# A helical minibinder against an ALFIN-LIKE protein

The target was the PHD finger protein ALFIN-LIKE from flowering plants (Mesangiospermae), possibly just one domain of it. Its site was a largely helical surface, with hydrophobic side chains bordered by polar ones.

Target sequence: MDGGAPYNPRTVEEVFRDFKGRRAGLIKALTTDVEEFYQQCDPEKENLCLYGFPSEQWEVNLPAEEVPPELPEPALGINFARDGMQEKDWLSLVAVHSDVWLLSVAFYFGARFGFDKTDSEGLGMIFNSLSLI

Starting binder: MDWIDEFLVILSDEELDKGIEKLEEMLEKVQSVGYDPYLEELIKDFIRRFEEQKEKNKEEEARQ

Structure prediction before any mutation:
Amino acid sequence: MDGGAPYNPRTVEEVFRDFKGRRAGLIKALTTDVEEFYQQCDPEKENLCLYGFPSEQWEVNLPAEEVPPELPEPALGINFARDGMQEKDWLSLVAVHSDVWLLSVAFYFGARFGFDKTDSEGLGMIFNSLSLI
Amino acid sequence: MDWIDEFLVILSDEELDKGIEKLEEMLEKVQSVGYDPYLEELIKDFIRRFEEQKEKNKEEEARQ
Repeated sequence: MDGGAPYNPRTVEEVFRDFKGRRAGLIKALTTDVEEFYQQCDPEKENLCLYGFPSEQWEVNLPAEEVPPELPEPALGINFARDGMQEKDWLSLVAVHSDVWLLSVAFYFGARFGFDKTDSEGLGMIFNSLSLI
Repeated sequence: MDWIDEFLVILSDEELDKGIEKLEEMLEKVQSVGYDPYLEELIKDFIRRFEEQKEKNKEEEARQ
């Protein structure tokens, strides 16, 4: 998010919408775009991360330079293991890493934006949507 | 992640149970592939924290 407009979700619905968008992007990477995703995760490159965005897009890129990063970071170096196992097994590990990342981002927003117990039921919807594969 | 415990405080026991169920599914998949002990330990840590929050909730209910 750029610095011109603070990202400040005020409702559980906004956090869930952000979660769903990032999840949709990751699903594209692991399903419809999997050949391109696989090719981009070259084991001979630097340590790469898989990102999902609220716009339902995905990206493979180097980790953020900032310390600490503004959001929790996804797993670092997913490309290093690509050729060391069956493709299906590698994709399964990436999917679990990505599920953990999605959850971590949701935890981050929930904790920092002042949700309380009346928001609990809406936050539970996140768990129903985990498991990318 | 310092914020995970702050998030867990607001979840109901039903939602904590659902979260544990999903984390256990993820753990089983990681264990069946092998070769990723960091991810395995991270998921186990999340499960432990969810279970600890359930214990805190039981202690609070017993006081009432």

The binder had three helices and 64 residues; below, any residue numbered higher than that belongs to the target. All structures and outcomes here were computed, so they are plausible predictions that no experiment has checked. Each trial mutated the best design so far, called the reference.

## Along the helical face

Trial 1 introduced M1->P/I4->V/D36->S. Binder M1 had no lasting contact, I4 lay against target F107, and D36 touched L93 while hydrogen-bonding to H97. The result was a large predicted loss. V4 and S36 kept the nonpolar contacts, but the H97 bond disappeared, as did a backbone bond between binder I10 and target S120. Serine may have been too short to reach the histidine, though its effect was not isolated.

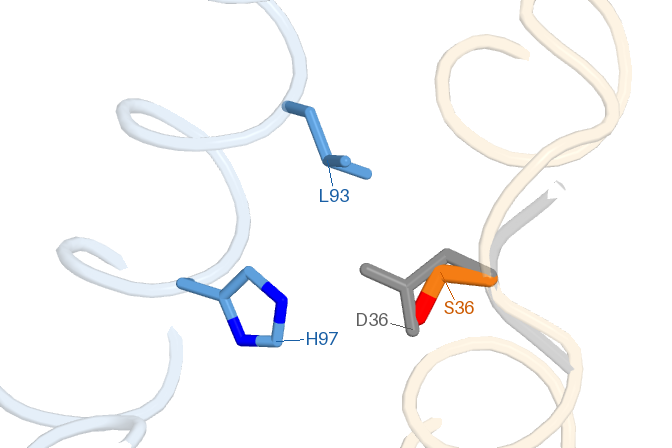
D36->S beside target L93 and H97, with the old side chain gray, the new one orange and target residues blue. In every panel, a dashed line is a polar contact in that particular model; some don't hold up in repeat predictions, and the text doesn't count them.

In trial 2, L39->K/F46->I changed two helix 3 residues: L39 had rested on target V96 and H97, and F46 on V100 and L103. The pair was expected to hurt badly. The binder could no longer be placed reliably, leaving no contacts to interpret. A charge against V96 was a plausible cause, as was isoleucine's branching close to the backbone.

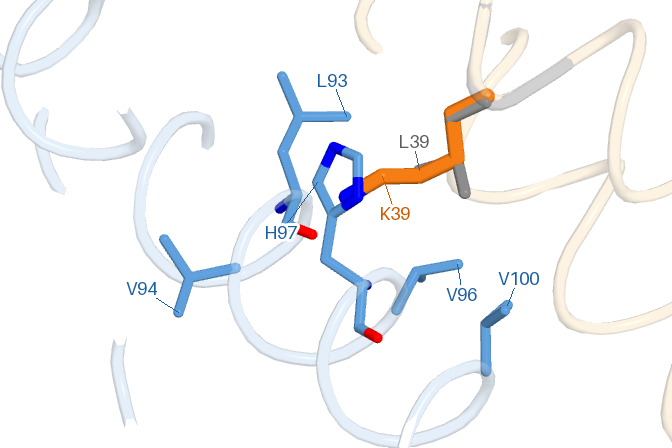
L39->K, laid onto the earlier design's pose, near target V96, H97 and V100.

Trial 3 combined L11->F/V33->I/E52->R. Binder L11 had touched target F127, V33 had met D89 and L93, and E52 had no regular partner. This brought a predicted gain, and all three mutations entered the reference. F11 spread across F107, L123, G124 and F127, while I33 kept valine's partners and R52 stayed clear. The ring probably filled that hydrophobic patch better, offsetting lost hydrogen bonds to target S120 and E121, but the credit could not be divided.

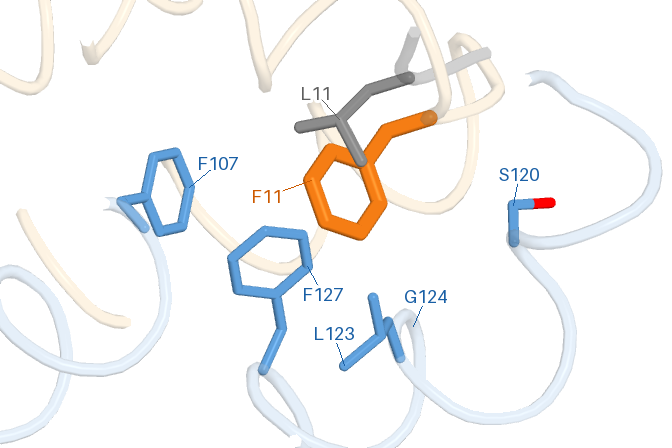
L11->F among target F107, L123, G124 and F127.

Trial 4 made I4->V/F46->M, where binder I4 touched target F107 and F46 now touched L103. The prediction scarcely moved, and the reference stood. V4 retained F107, and M46 reached both V100 and L103, suggesting that a flexible hydrophobic chain could replace the ring. It also made I4->V a less likely culprit in trial 1.

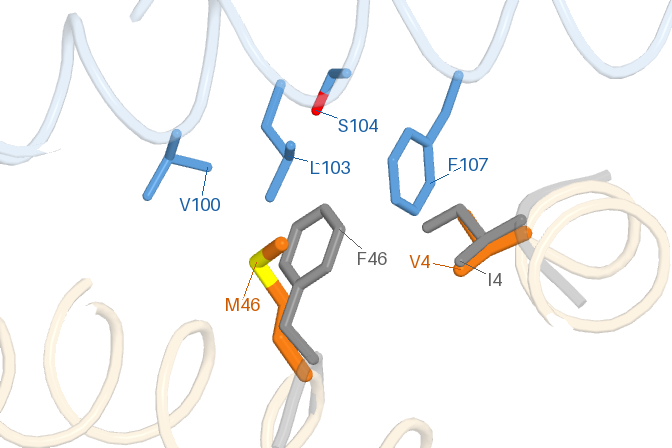
F46->M and I4->V with target V100, L103 and F107.

Trial 5 was I10->F/D36->L/F50->L. Binder I10 had lain against target F115, D116 and S120, with a backbone bond to S120; D36 had engaged L93 and H97; and F50 had spanned F107 and F127. A large predicted loss followed. F10 gave up D116 and the S120 bond, L36 could not hydrogen-bond to H97, and L50 reached only F127. Any of these might have contributed.

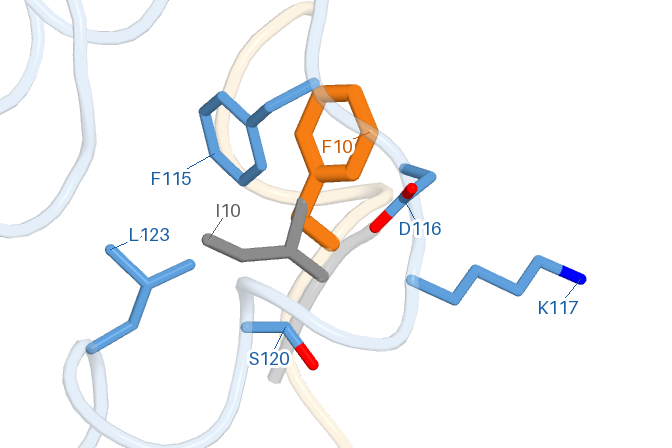
I10->F near target F115, D116 and S120.

## Helix 2 and its flanking loops

Trial 6 tested K22->R alone, at a binder lysine that touched target L130. It was expected neither to help nor to hurt, and was not kept. Arginine preserved that contact and added a hydrogen bond to the backbone of F127. The new bond may have done little more than replace one with water.

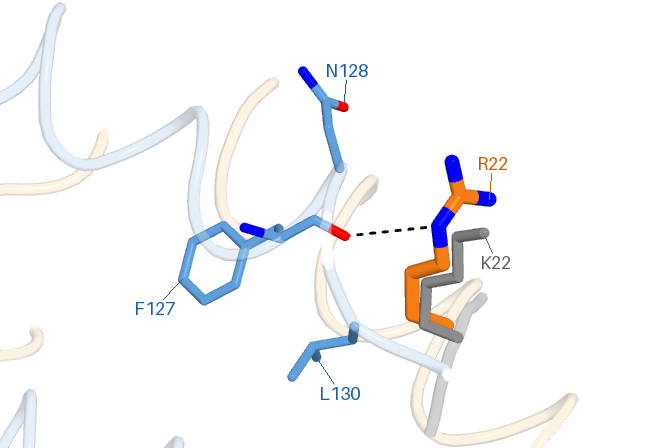
K22->R beside target F127, N128 and L130.

In trial 7, I33->P/L42->K replaced a binder isoleucine lying against target D89 and L93 and a leucine that grazed V100. The predicted loss was large. P33 left the interface, and nearby binder V30 and Y35 lost L93. Proline, which lacks a backbone NH, probably distorted the end of helix 2, while K42 brought a charged side chain against hydrophobic V100.

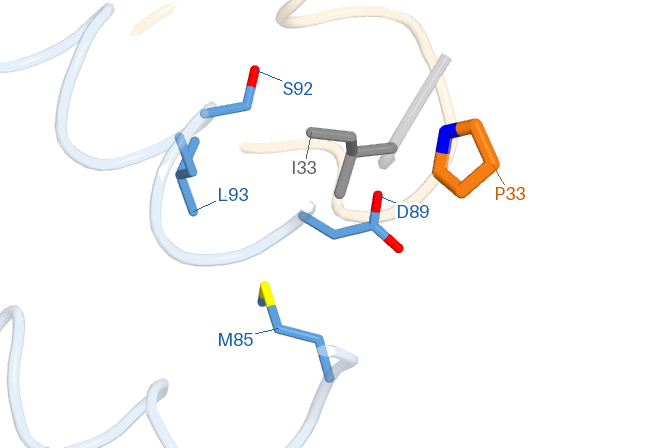
I33->P near target M85, D89 and L93.

Trial 8 made F11->A/I33->A. Binder F11 had covered target F107, L123, G124 and F127, and I33 had met D89 and L93. Together they were expected to hurt severely. A33 kept its partners, but A11 only brushed K117 and L123, and neighboring I10 lost S120. That pointed to the missing ring as the likelier cause.

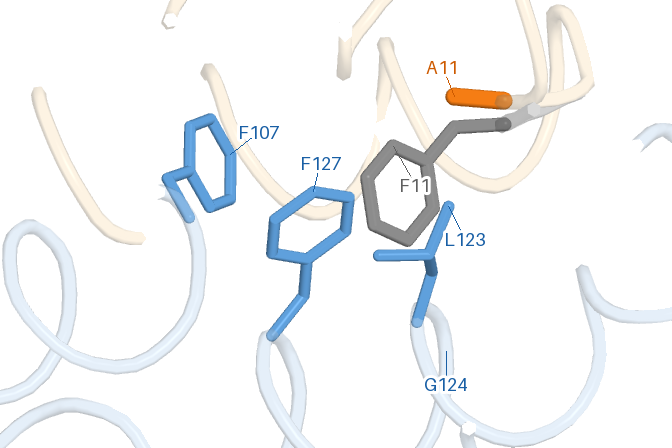
F11->A with target F107, L123, G124 and F127.

## Helix 1 and the surface around target F107

Trial 9 paired W3->F/Y35->E. Binder W3 had sat against target P72, S104, F107 and Y108, and Y35 against A81, M85 and L93. The outcome was a predicted gain, so both were carried forward. F3 kept all of tryptophan's partners, whereas E35 kept only M85. A smaller ring evidently sufficed, but the contacts did not explain the improvement.

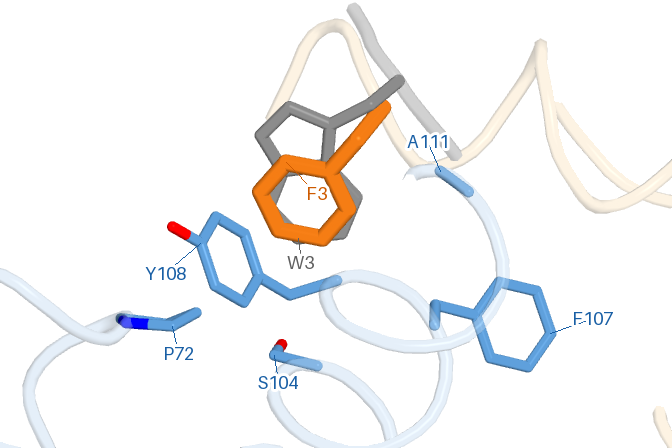
W3->F against target P72, S104, F107 and Y108.

Trial 10 introduced F3->Y/I10->G/G19->N. Binder F3 occupied the patch just described, I10 touched target F115, D116 and S120, and G19 skimmed F127. This produced a large predicted loss. Y3 retained only F107 and Y108, N19 brushed N128, and G10 lost its close contacts and the S120 backbone bond. Binder F11 also slipped off F127. Glycine, which removes a side chain and loosens helices, was the leading suspect.

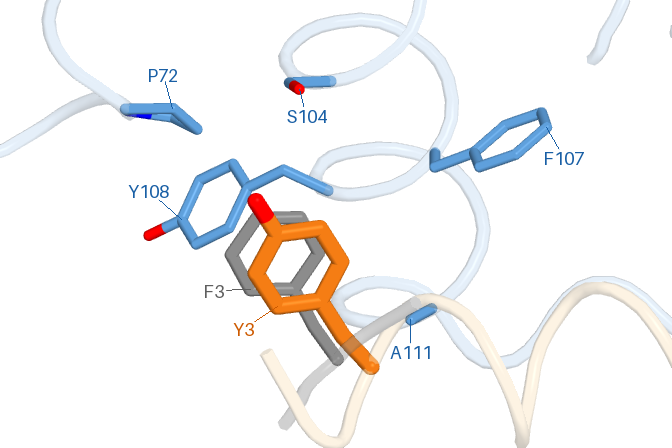
F3->Y near target P72, S104, F107 and Y108.

Trial 11 made the single mutation F7->I, at a binder ring touching target F107, G110, A111, F115 and L123. It was expected to help and became part of the reference. I7 held all of these except F115. Binder K22 gained F127, while F11 lost G124 and E15 lost G124 and F127. Perhaps the compact side chain let helix 1 settle more comfortably against the shallow surface at G110 and A111.

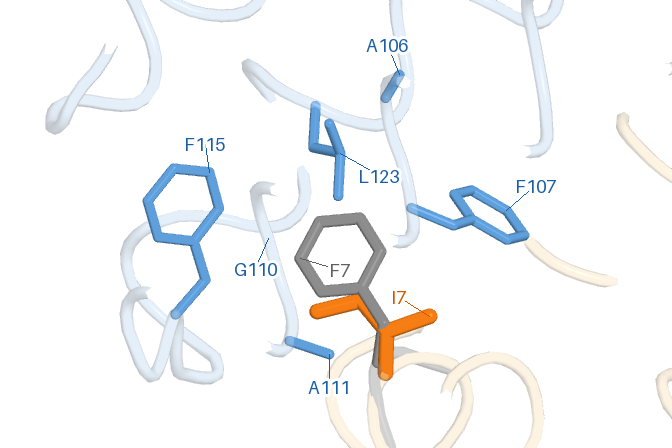
F7->I among target F107, G110, A111, F115 and L123.

## Helix 3 and its neighbors

In trial 12, M1->P/F46->M changed a terminal binder residue that grazed target S104 and the ring lying on V100 and L103. The prediction was essentially unchanged, and neither was kept. P1 had no persistent partner, and M46 touched L103. With M1->P and I4->V now each tolerated in another setting, suspicion for trial 1 fell mainly on D36->S.

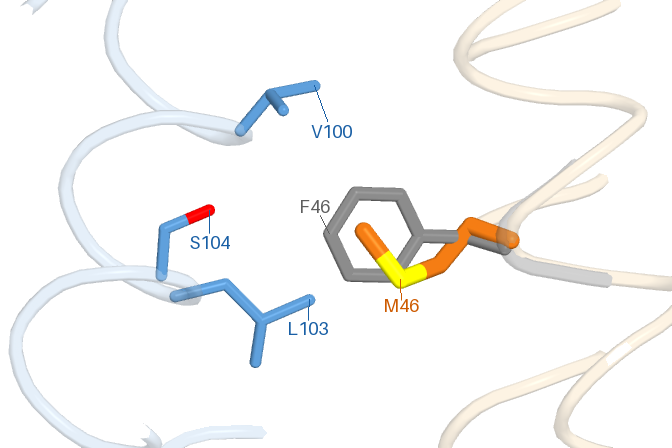
F46->M beside target V100, L103 and S104.

Trial 13 tried F46->L by itself, again replacing the binder ring over target V100 and L103. There was no clear predicted gain or loss, so F46 stayed. Leucine touched only V100. This position apparently did not need an aromatic residue, which shifted suspicion in trial 2 toward L39->K without clearing isoleucine.

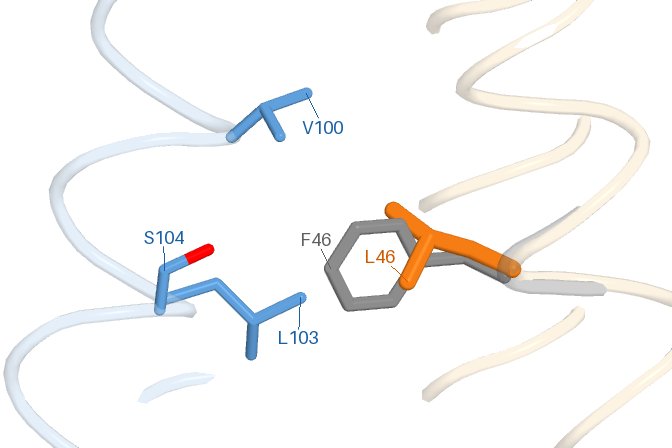
F46->L with target V100, L103 and S104.

Trial 14 combined I7->L/E35->D/I43->R. Binder I7 had met target F107, G110, A111 and L123, E35 had touched M85, and I43 had lightly brushed V96 and V100. The set was expected to hurt greatly. No dependable binding arrangement emerged, so the cause remained open. Arginine beside two valines was chemically the harshest change, although leucine's different shape or the shorter acid could also have mattered.

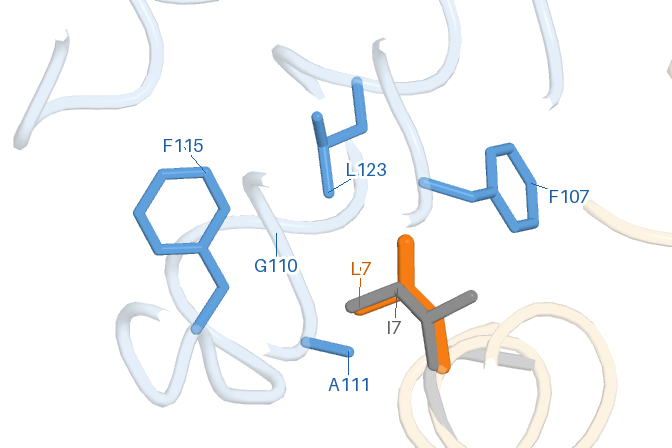
I7->L near target F107, G110, A111 and L123.

Trial 15 was E6->D/K18->V/F50->W. Binder E6 had touched target A111, K18 had lain along F127 and hydrogen-bonded to N128, and F50 had bridged F107 and F127. The variant came out about level in the prediction and was set aside. D6 lost contact and V18 lost its bond, while W50 added L103. Either the larger ring compensated, or those peripheral contacts mattered little.

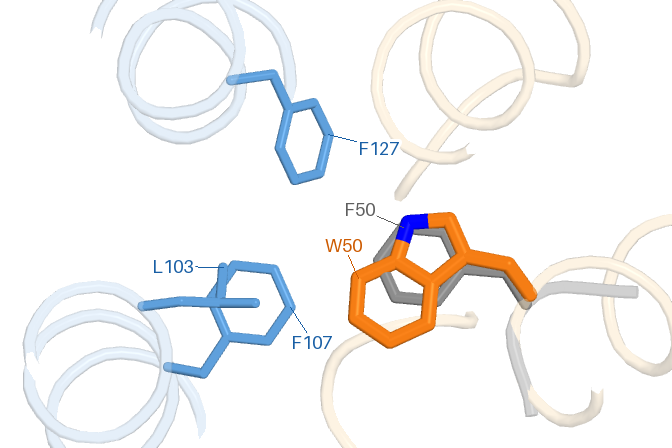
F50->W against target L103, F107 and F127.

## The two ends of the site

Trial 16 introduced D36->F/L42->Y/I43->L. Binder D36 had touched target L93 and bonded to H97, L42 had rested on V100, and I43 had skimmed V96 and V100. A predicted loss resulted. F36 reached A81, M85 and L93, Y42 kept V100, and L43 met V96, but the H97 bond and the contact of binder E35 with M85 were gone. Added hydrophobic contact seemingly did not repay the missing bond, though D36 was never mutated alone.

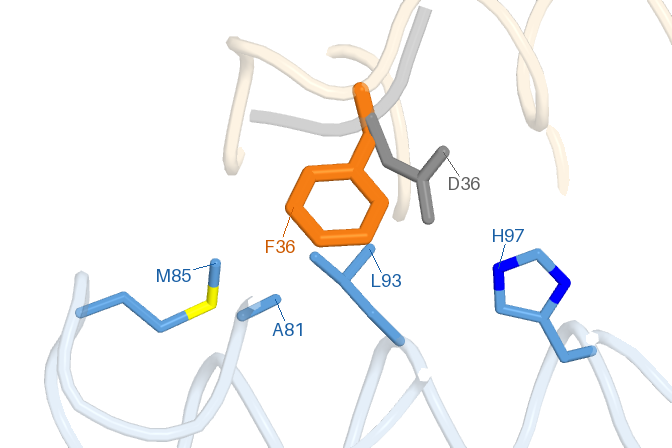
D36->F near target A81, M85, L93 and H97.

Trial 17 made F3->L/I7->M/E15->T. Binder F3 had covered target P72, S104, F107 and Y108; I7 had met F107, G110, A111 and L123; and E15 had hydrogen-bonded to S120. These mutations were expected to hurt. L3 touched only Y108 and A111, M7 lost A111, and T15 preserved the S120 bond. A poorer fit of helix 1 around F107 seemed the likeliest explanation.

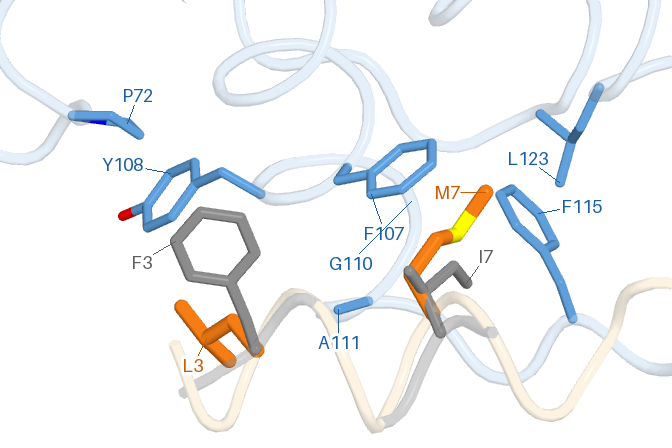
I7->M and F3->L with target P72, F107, Y108, A111 and L123.

Trial 18 paired F3->Y/V9->A, changing the same binder ring and a valine whose backbone hydrogen-bonded to target K117. The predicted effect was negligible, and the reference stood. Y3 kept P72, F107 and Y108, and A9 kept the bond, which needed no particular side chain. Tolerance of tyrosine here strengthened the case against I10->G in trial 10.

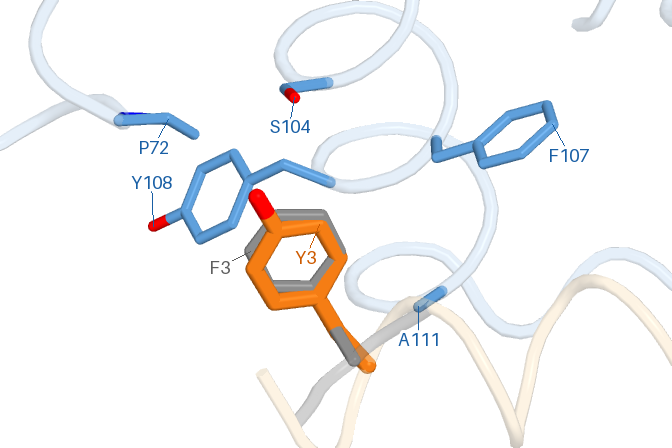
F3->Y beside target P72, F107 and Y108.

## What the target wants from a binder

The best design was the one from trial 11, carrying W3->F/F7->I/L11->F/V33->I/Y35->E/E52->R. It showed a large predicted gain over the start, and its interface was modelled with confidence.

Final binder: MDFIDEILVIFSDEELDKGIEKLEEMLEKVQSIGEDPYLEELIKDFIRRFERQKEKNKEEEARQ

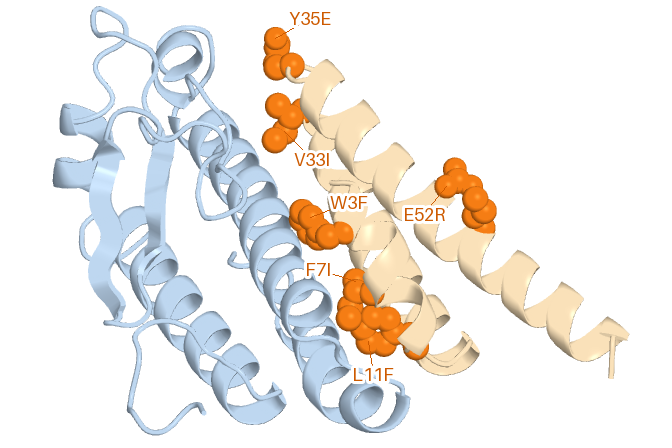
The final complex, with the target pale blue, the binder pale orange and side chains that differ from the start as orange spheres.

The predictions favored close hydrophobic coverage of target F107, L123 and F127. On the binder, that meant an aromatic ring at position 3, isoleucine at 7, phenylalanine at 11, and phenylalanine or perhaps tryptophan at 50. Isoleucine at 10 suited the neighboring F115 and S120. Only F7->I was shown to give a predicted gain on its own; the other preferences were inferred from combinations.

Along target L93, V96, V100 and L103, the predictions favored nonpolar binder residues at 33, 39, 42, 43 and 46, with phenylalanine, methionine or leucine all acceptable at 46. The polar contact most worth keeping appeared to be binder D36 with target H97, since every variant lacking that aspartate was a predicted loss.

The changes to avoid, each seen only in company, were positive charges at binder positions 39, 42 or 43, proline at 33, glycine or phenylalanine at 10, and alanine at 11. An extra hydrogen bond at the rim brought no predicted benefit.